# Design review: a nanobody against archaeal elongation factor 1-beta

The target is elongation factor 1-beta from Archaea, possibly a single domain of it.

Target sequence: MARVIVTLKVMPSDPSVDLDKISKEAEKIISDFEGTIMENTKQPIGFGLVALHIKFNMDENKGSTDPIEDLIKQAEGVESVEVIAISRAFG

Starting nanobody, numbered sequentially rather than by an antibody scheme: EVQLLESGGGLVQAGDSLRLSCAASGRTSSIYLMGWFRQAPGKEREFVAAIFRKSEYTYYADSVKGRFTISRDNAKNTVYLQMNSLKPEDTAIYYCAALAIFRSPNGHFGGNGFYWGQGTQVTVSS

In silico complex, binder last:
Amino acid sequence: MARVIVTLKVMPSDPSVDLDKISKEAEKIISDFEGTIMENTKQPIGFGLVALHIKFNMDENKGSTDPIEDLIKQAEGVESVEVIAISRAFG
Amino acid sequence: EVQLLESGGGLVQAGDSLRLSCAASGRTSSIYLMGWFRQAPGKEREFVAAIFRKSEYTYYADSVKGRFTISRDNAKNTVYLQMNSLKPEDTAIYYCAALAIFRSPNGHFGGNGFYWGQGTQVTVSS
Repeated sequence: MARVIVTLKVMPSDPSVDLDKISKEAEKIISDFEGTIMENTKQPIGFGLVALHIKFNMDENKGSTDPIEDLIKQAEGVESVEVIAISRAFG
Repeated sequence: EVQLLESGGGLVQAGDSLRLSCAASGRTSSIYLMGWFRQAPGKEREFVAAIFRKSEYTYYADSVKGRFTISRDNAKNTVYLQMNSLKPEDTAIYYCAALAIFRSPNGHFGGNGFYWGQGTQVTVSS
């Protein structure tokens, strides 16, 4: 059964957001959709801001990542969520 | 690609006001935020102000809080910097900057870009 590997970039809504709280909420949302977290890192993006890069995998047959993105976009402190990488895992 | 064009710089007296404009063109729907930096002769470029595209949240360097106001006209993809109560230490080249995030649904990162304008000179005489 093929898995898809997705990397999300979660962009803060202001410089003082609690990135750890956002990270925990995003991971819960991904897990609720049966995704498995592979990486979760903080990435400086300029302007004094830091974004989250969250890499996860899920069953290819579970459909679109759109519901995950939409829910993370609604979290407090999140300005936007973008898919910055998507690929298939072999095996 | 995003292109930024600044305007509105000039020579003014201490205490005067000046309004800078920055028009964005190209892939403007990918802009996450826009803002202003400045660089005085012999100094490093420093942050001045920024505004988020979606939330319209604004934030400022301490040195300009209460004197400068950043705003945006979404219909024109234009950001403004209203600079009031100008001081000689505000003299600098002011650069518009934008951070854009390009989505890559085909499994490749489409890139992000940090874009700069050519700058506009602001000179404040005492």

All structures and binding effects described here are computed predictions, not measurements.

## 1. K54S

K54 in the nanobody's CDR2 rests against target E79 and hydrogen-bonds to it through its own backbone. Serine here is predicted to diminish binding. The mutant cannot be placed reliably on the target, but since serine could make the same backbone bond, the likely loss is lysine's length or its positive charge beside E79.

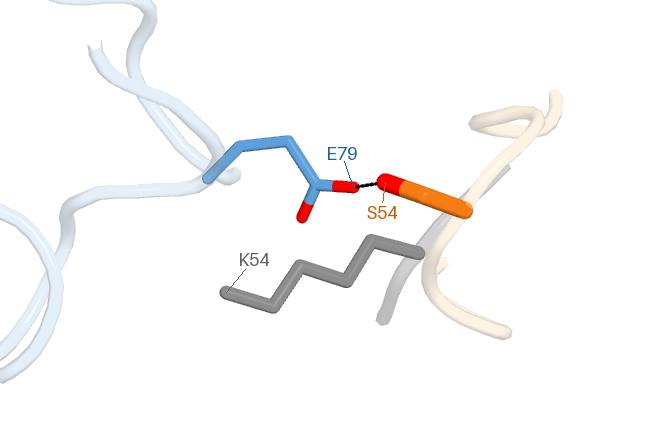
K54S beside target E79, with the old side chain in gray, the new one in orange and target residues in blue. Throughout, dashed lines are the polar contacts of just the one model drawn; only those that persist from model to model count as bonds in the text.

## 2. R103N

In CDR3, R103 forms a salt bridge with target E69 and lies against target V83. With asparagine, the modelled interaction gets weaker and the binding geometry becomes uncertain. A short, neutral amide cannot form that salt bridge, which may account for the decline.

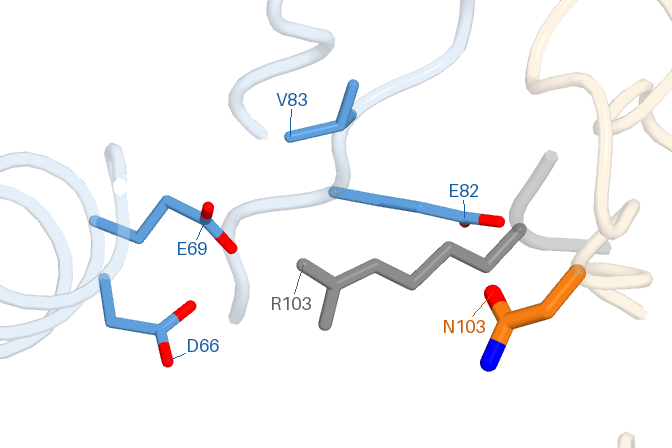
R103N with target D66, E69, E82 and V83.

## 3. Y32S/Y57W/A98L/L99R

Y32 in CDR1 contacts target M11, I45, L49 and E79 and hydrogen-bonds to the backbone of target P12. Binder Y57 covers target D14 and P15, A98 grazes target F47, and L99 meets target I45 and F47.

This mutant is expected to be a much weaker binder, and it yields no dependable structure. Removing the Y32 ring and bringing a charge to a nonpolar patch are both plausible causes, but the mutations cannot be judged separately.

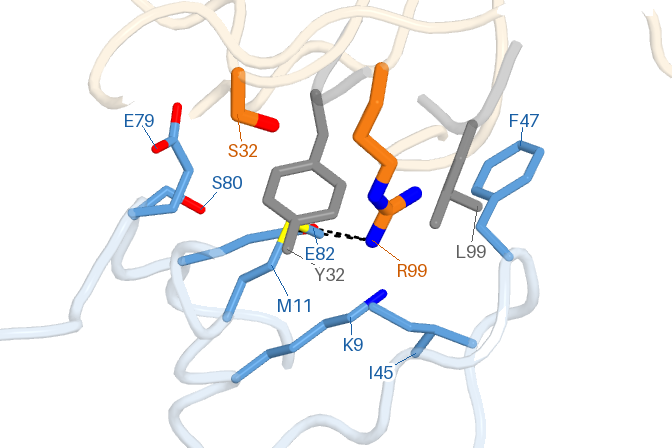
Y32S and L99R with target K9, M11, I45, F47, E79, S80 and E82.

## 4. S55T

S55 in CDR2 hydrogen-bonds to target E79 through both backbone and side chain. Threonine is expected to hurt. T55 only brushes target S13 and E79, and binder K54 loses its backbone bond to E79, although binder Y59 gains contact with target L49. The added methyl group probably disturbs the loop's close fit around the carboxylate.

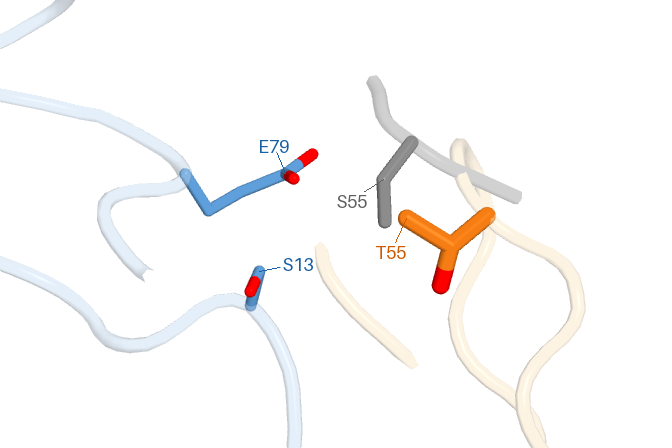
S55T near target S13 and E79.

## 5. E56G/Y57S

In CDR2, E56 has no lasting contact with the target, while Y57 lies over target D14 and P15. The pair of mutations is predicted to diminish binding, so the starting nanobody remains the best design so far.

G56 makes no steady contact either, and S57 merely skims target E79. Binder Y59 picks up target D14 and L49, while binder Y32 trades its contacts with target P12, L49 and E79 for a hydrogen bond to target S80. Losing the Y57 ring and unsettling Y32 may outweigh the gains.

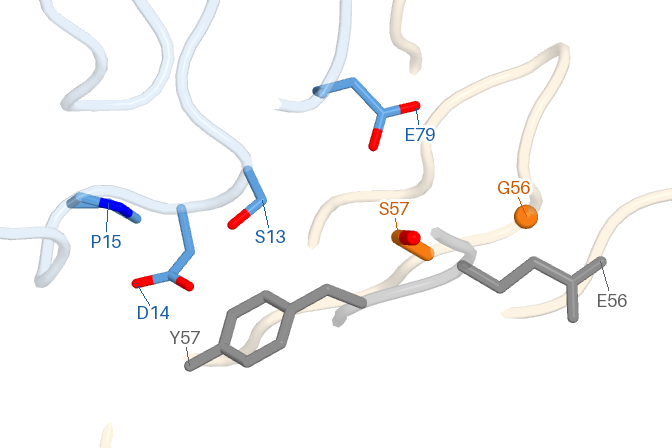
Y57S and E56G with target S13, D14, P15 and E79.

## 6. L33I/F109R

L33 in CDR1 touches target F47 and L49, and F109 in CDR3 has a glancing contact with target I84. The modelled interaction gets stronger, and both mutations are carried forward.

I33 keeps target F47 but gives up L49, and R109 finds no stable partner, so the contacts do not explain the gain. Arginine might suit the target's overall negative charge, but neither mutation is tested alone.

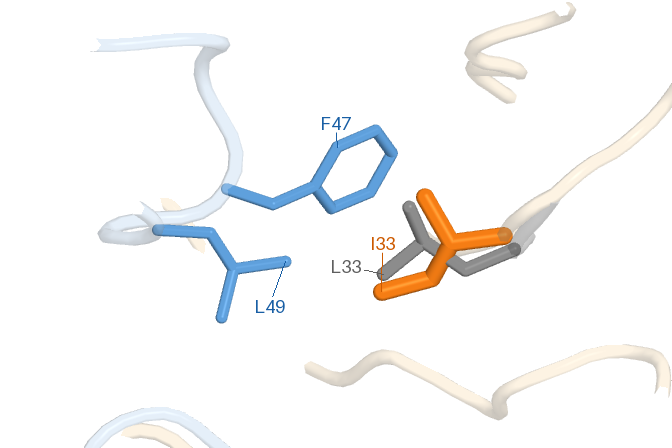
L33I beside target F47 and L49.

## 7. E56G/Y57S/T58P/Y59I

In the best design so far, CDR2 residues E56 and T58 make no steady target contact. Y57 leans on target D14, and Y59 contacts target P15 and hydrogen-bonds to the backbone of target F47. Together these mutations are predicted to boost binding, and all four are kept.

S57 hydrogen-bonds to target D14 and touches P15, P58 grazes target P15, and I59 sits against target P15 and L49. G56 remains unengaged. Binder F52 exchanges target E79 for P15. Binder K54 and S55 lose their backbone bonds to target E79, but K54 gains a salt bridge to it and S55 a hydrogen bond to target D14.

E56G/Y57S is unfavorable in mutant 5, so context seems to matter. Proline may restrain the loop while isoleucine supplies nonpolar packing, though L33I/F109R is now present too.

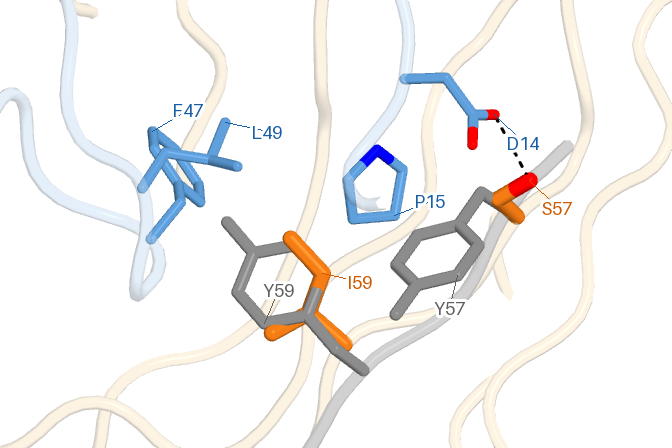
Y59I and Y57S with target D14, P15, F47 and L49, the old binder overlaid on the new pose.

## 8. P58L/A97V

Binder P58 lightly contacts target P15, and A97, at the base of CDR3, rests against target F47. The modelled interaction gets far weaker. L58 and V97 keep those same contacts, but binder S55 loses its hydrogen bond to target D14. That small change leaves the size of the drop unexplained, though a looser CDR2 or crowding near target F47 could contribute.

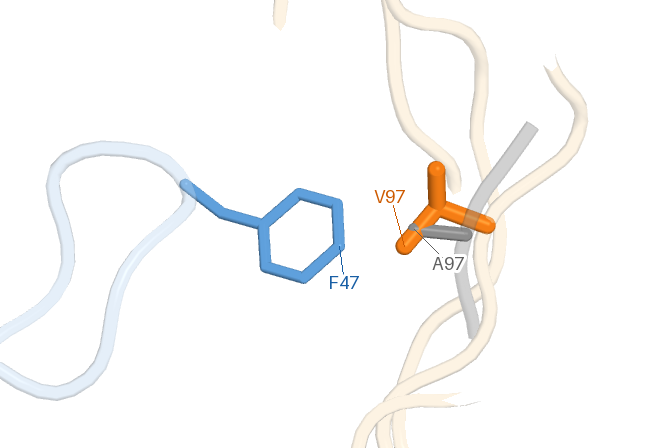
A97V beside target F47.

## 9. G35A

G35 in CDR1 lies just within reach of target F47. Adding a methyl group here is expected to hurt badly, and no reliable complex emerges. Glycine probably leaves room that the target's ring, or the nanobody's own packing around it, requires.

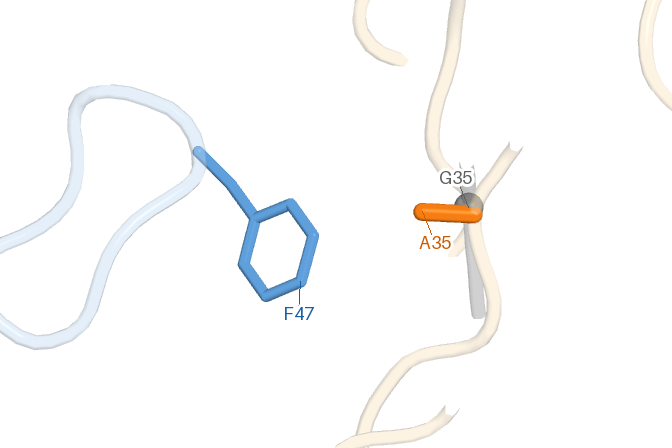
G35A beside target F47.

## 10. G35K/I101L/R103F/G111Y

Binder G35 borders target F47. In CDR3, I101 contacts target M11 and S80, R103 sits near the like charge of target K73, and G111 brushes target E82. The combination is predicted to diminish binding sharply, leaving the nanobody's placement unresolved. Lysine at position 35 is a reasonable suspect because even alanine is poorly tolerated there, but the other mutations may share the blame.

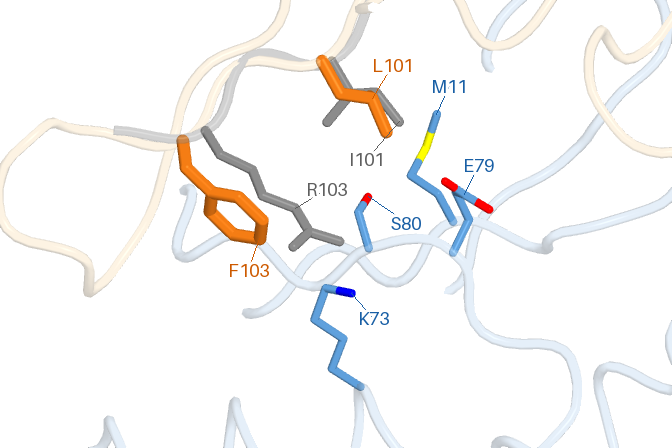
R103F and I101L with target M11, K73, E79 and S80, the mutant overlaid on the earlier design's pose.

## 11. F52S/F114D

F52 in CDR2 spans target S13, D14, P15 and L49, while F114 in CDR3 meets target F47. The result is expected to be a weaker binder.

S52 only skims target S13 and D14, D114 has no persistent contact, and binder S55 loses its bond to target D14. Binder I33 and I59 gain contacts with target L49 and G48, respectively, but these apparently cannot replace the broad surfaces of the aromatic rings.

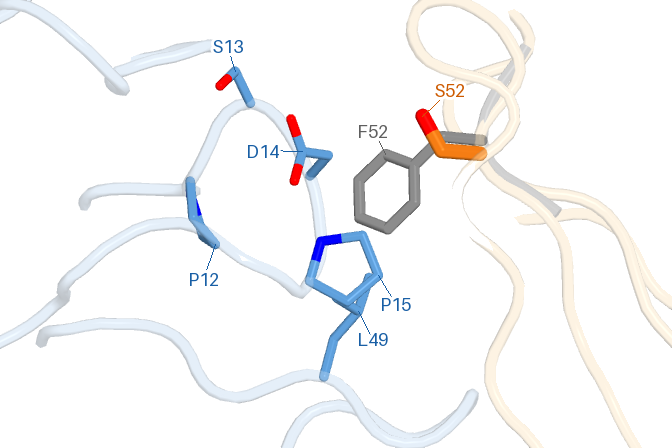
F52S with target P12, S13, D14, P15 and L49.

## 12. I59E/A97F/R103E/G110N

Binder I59 lies against target P15 and L49, and A97 against target F47. R103 is close to target K73, and G110 grazes target E82. These mutations are expected to hurt greatly, and the model gives no trustworthy arrangement. Possible reasons include a carboxylate on a nonpolar patch, a bulky ring crowding target F47, and added negative charge facing an acidic target.

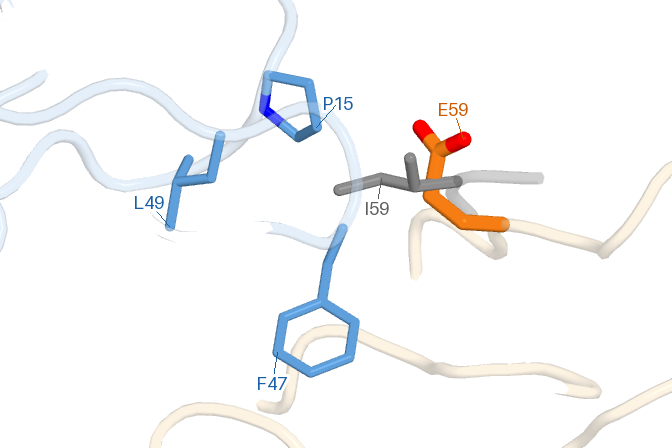
I59E with target P15, F47 and L49.

## 13. M34T

M34 in CDR1 has only marginal contact with target F47. Threonine is predicted to boost binding, and this mutant becomes the best design so far.

T34 touches target F47 just as lightly, but binder R103 gains a salt bridge with target E79. This CDR1 side chain usually points into a nanobody's core, so the benefit may come indirectly, through a change in how the loops sit.

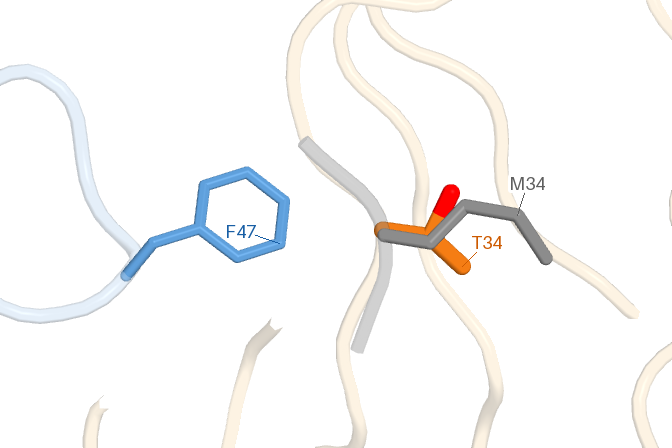
M34T near target F47.

## 14. Y32F/G110Q/G111Y/N112D

Binder Y32 contacts target M11, P12, L49 and E79 and hydrogen-bonds to the P12 backbone. In CDR3, G110 and G111 brush target E82, and N112 hydrogen-bonds to it. The modelled interaction gets much weaker.

F32 retains only target M11 and E79. Q110 reaches target S80, Y111 grazes target E82, and D112 forms a salt bridge with target K9 but sits near the like-charged E82. Binder S57 loses target P15, and binder R103 loses its salt bridge and hydrogen bond to target E79. The missing tyrosine hydroxyl and the charge repulsion are both plausible costs, though neither is isolated.

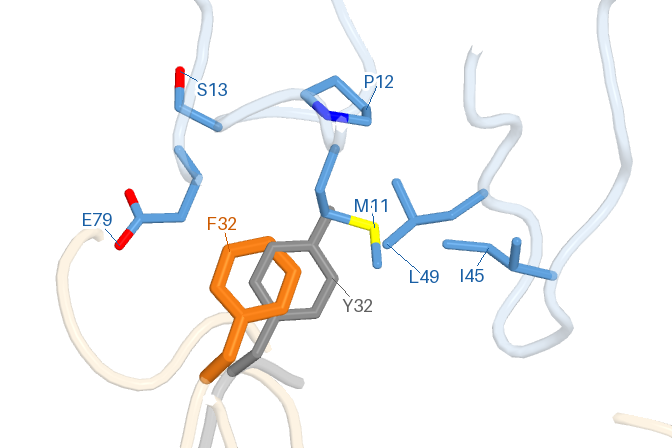
Y32F with target M11, P12, S13, I45, L49 and E79.

## 15. Y32E

This mutation alone replaces binder Y32, which bonds to the target P12 backbone and nestles among target M11, L49 and E79. A far weaker binder is expected.

E32 forms a salt bridge with target K9, and the nanobody shifts. Binder F52 moves from target D14 and P15 to M11 and E79. Binder S55 gains a hydrogen bond to target E79, while K54 loses its salt bridge there. The tyrosine seems to hold the interface in register in a way the new charge pair cannot.

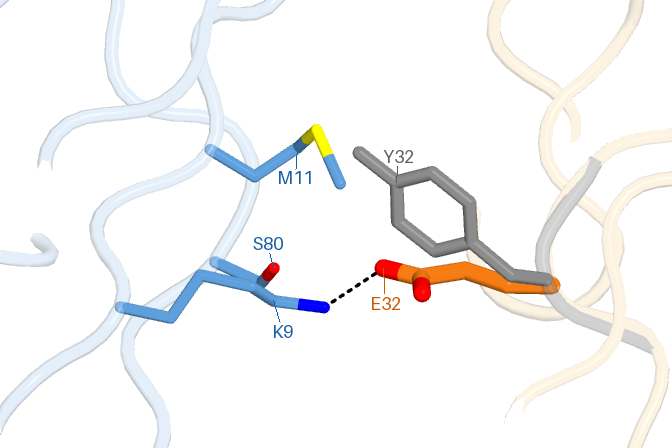
Y32E with target K9, M11 and S80, the old binder overlaid on the new pose.

## 16. F52Y

Binder F52 covers target S13, D14, P15 and L49. Adding a hydroxyl to the ring is predicted to diminish binding greatly. Y52 touches the same residues, yet binder S55 loses its bond to target D14, and binder R103 loses its salt bridge and hydrogen bond to target E79. Accommodating the hydroxyl may displace the loops enough to break these polar links.

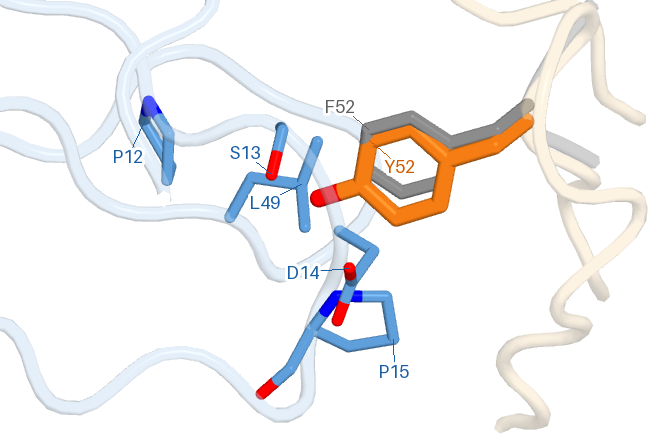
F52Y with target P12, S13, D14, P15 and L49.

## 17. S57T/A97N/L99F/G111K

Binder S57 hydrogen-bonds to target D14 and touches P15, and A97 contacts target F47. L99 lightly meets target M11 and F47, as G111 does target E82. The set is expected to hurt severely, and its contacts cannot be assigned with confidence. Every replacement is larger, so crowding, particularly around target F47, is a possible cause.

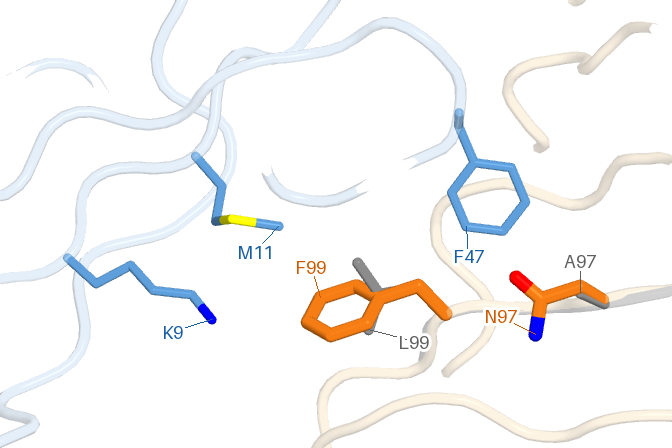
L99F and A97N with target K9, M11 and F47, the mutant overlaid on the earlier design's pose.

## The resulting design

The best design overall is mutant 13, which carries L33I/M34T/E56G/Y57S/T58P/Y59I/F109R. It is expected to be a much stronger binder than the starting nanobody, although its interface is predicted with only moderate confidence.

Final sequence: EVQLLESGGGLVQAGDSLRLSCAASGRTSSIYITGWFRQAPGKEREFVAAIFRKSGSPIYADSVKGRFTISRDNAKNTVYLQMNSLKPEDTAIYYCAALAIFRSPNGHRGGNGFYWGQGTQVTVSS

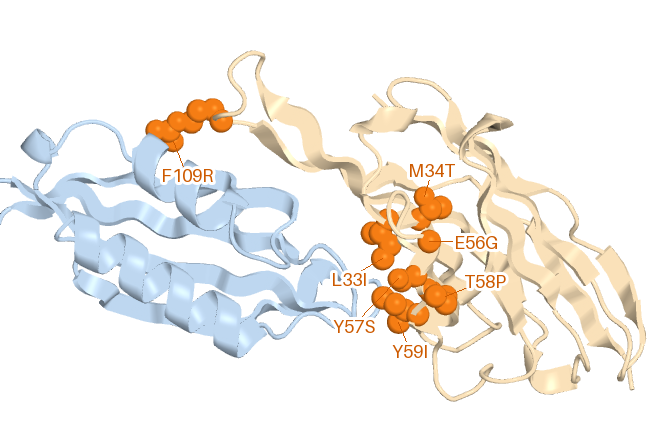
The final complex, with the target in pale blue, the binder in pale orange and side chains that differ from the start as orange spheres.

## What this target wants from a binder

The predictions favor a nonpolar pocket around target F47, lined by binder I33, F37, F47, A50, A97 and F114. Glycine is preferred at binder position 35. Alanine looks safest at 97, although larger residues appear there only alongside other mutations, and threonine is favored over methionine at 34.

Along target M11 to P15 and L49, the models favor tyrosine at binder position 32, for its ring and hydrogen bond, and phenylalanine at 52. Binder S55 and S57 supply small hydroxyl side chains for target D14, and I59 adds nonpolar contact. The binder's G56, S57, P58 and I59 are best treated as a unit.

The target's acidic residues are matched by positive charges and hydrogen-bond donors: binder K54 and R103 at target E79, N112 at target E82, and the untested H108 at target D70. The predictions argue against added bulk around target F47, replacement of binder Y32 or F52 even by close analogues, and new acidic residues at the interface, since every mutant carrying one is expected to bind more weakly.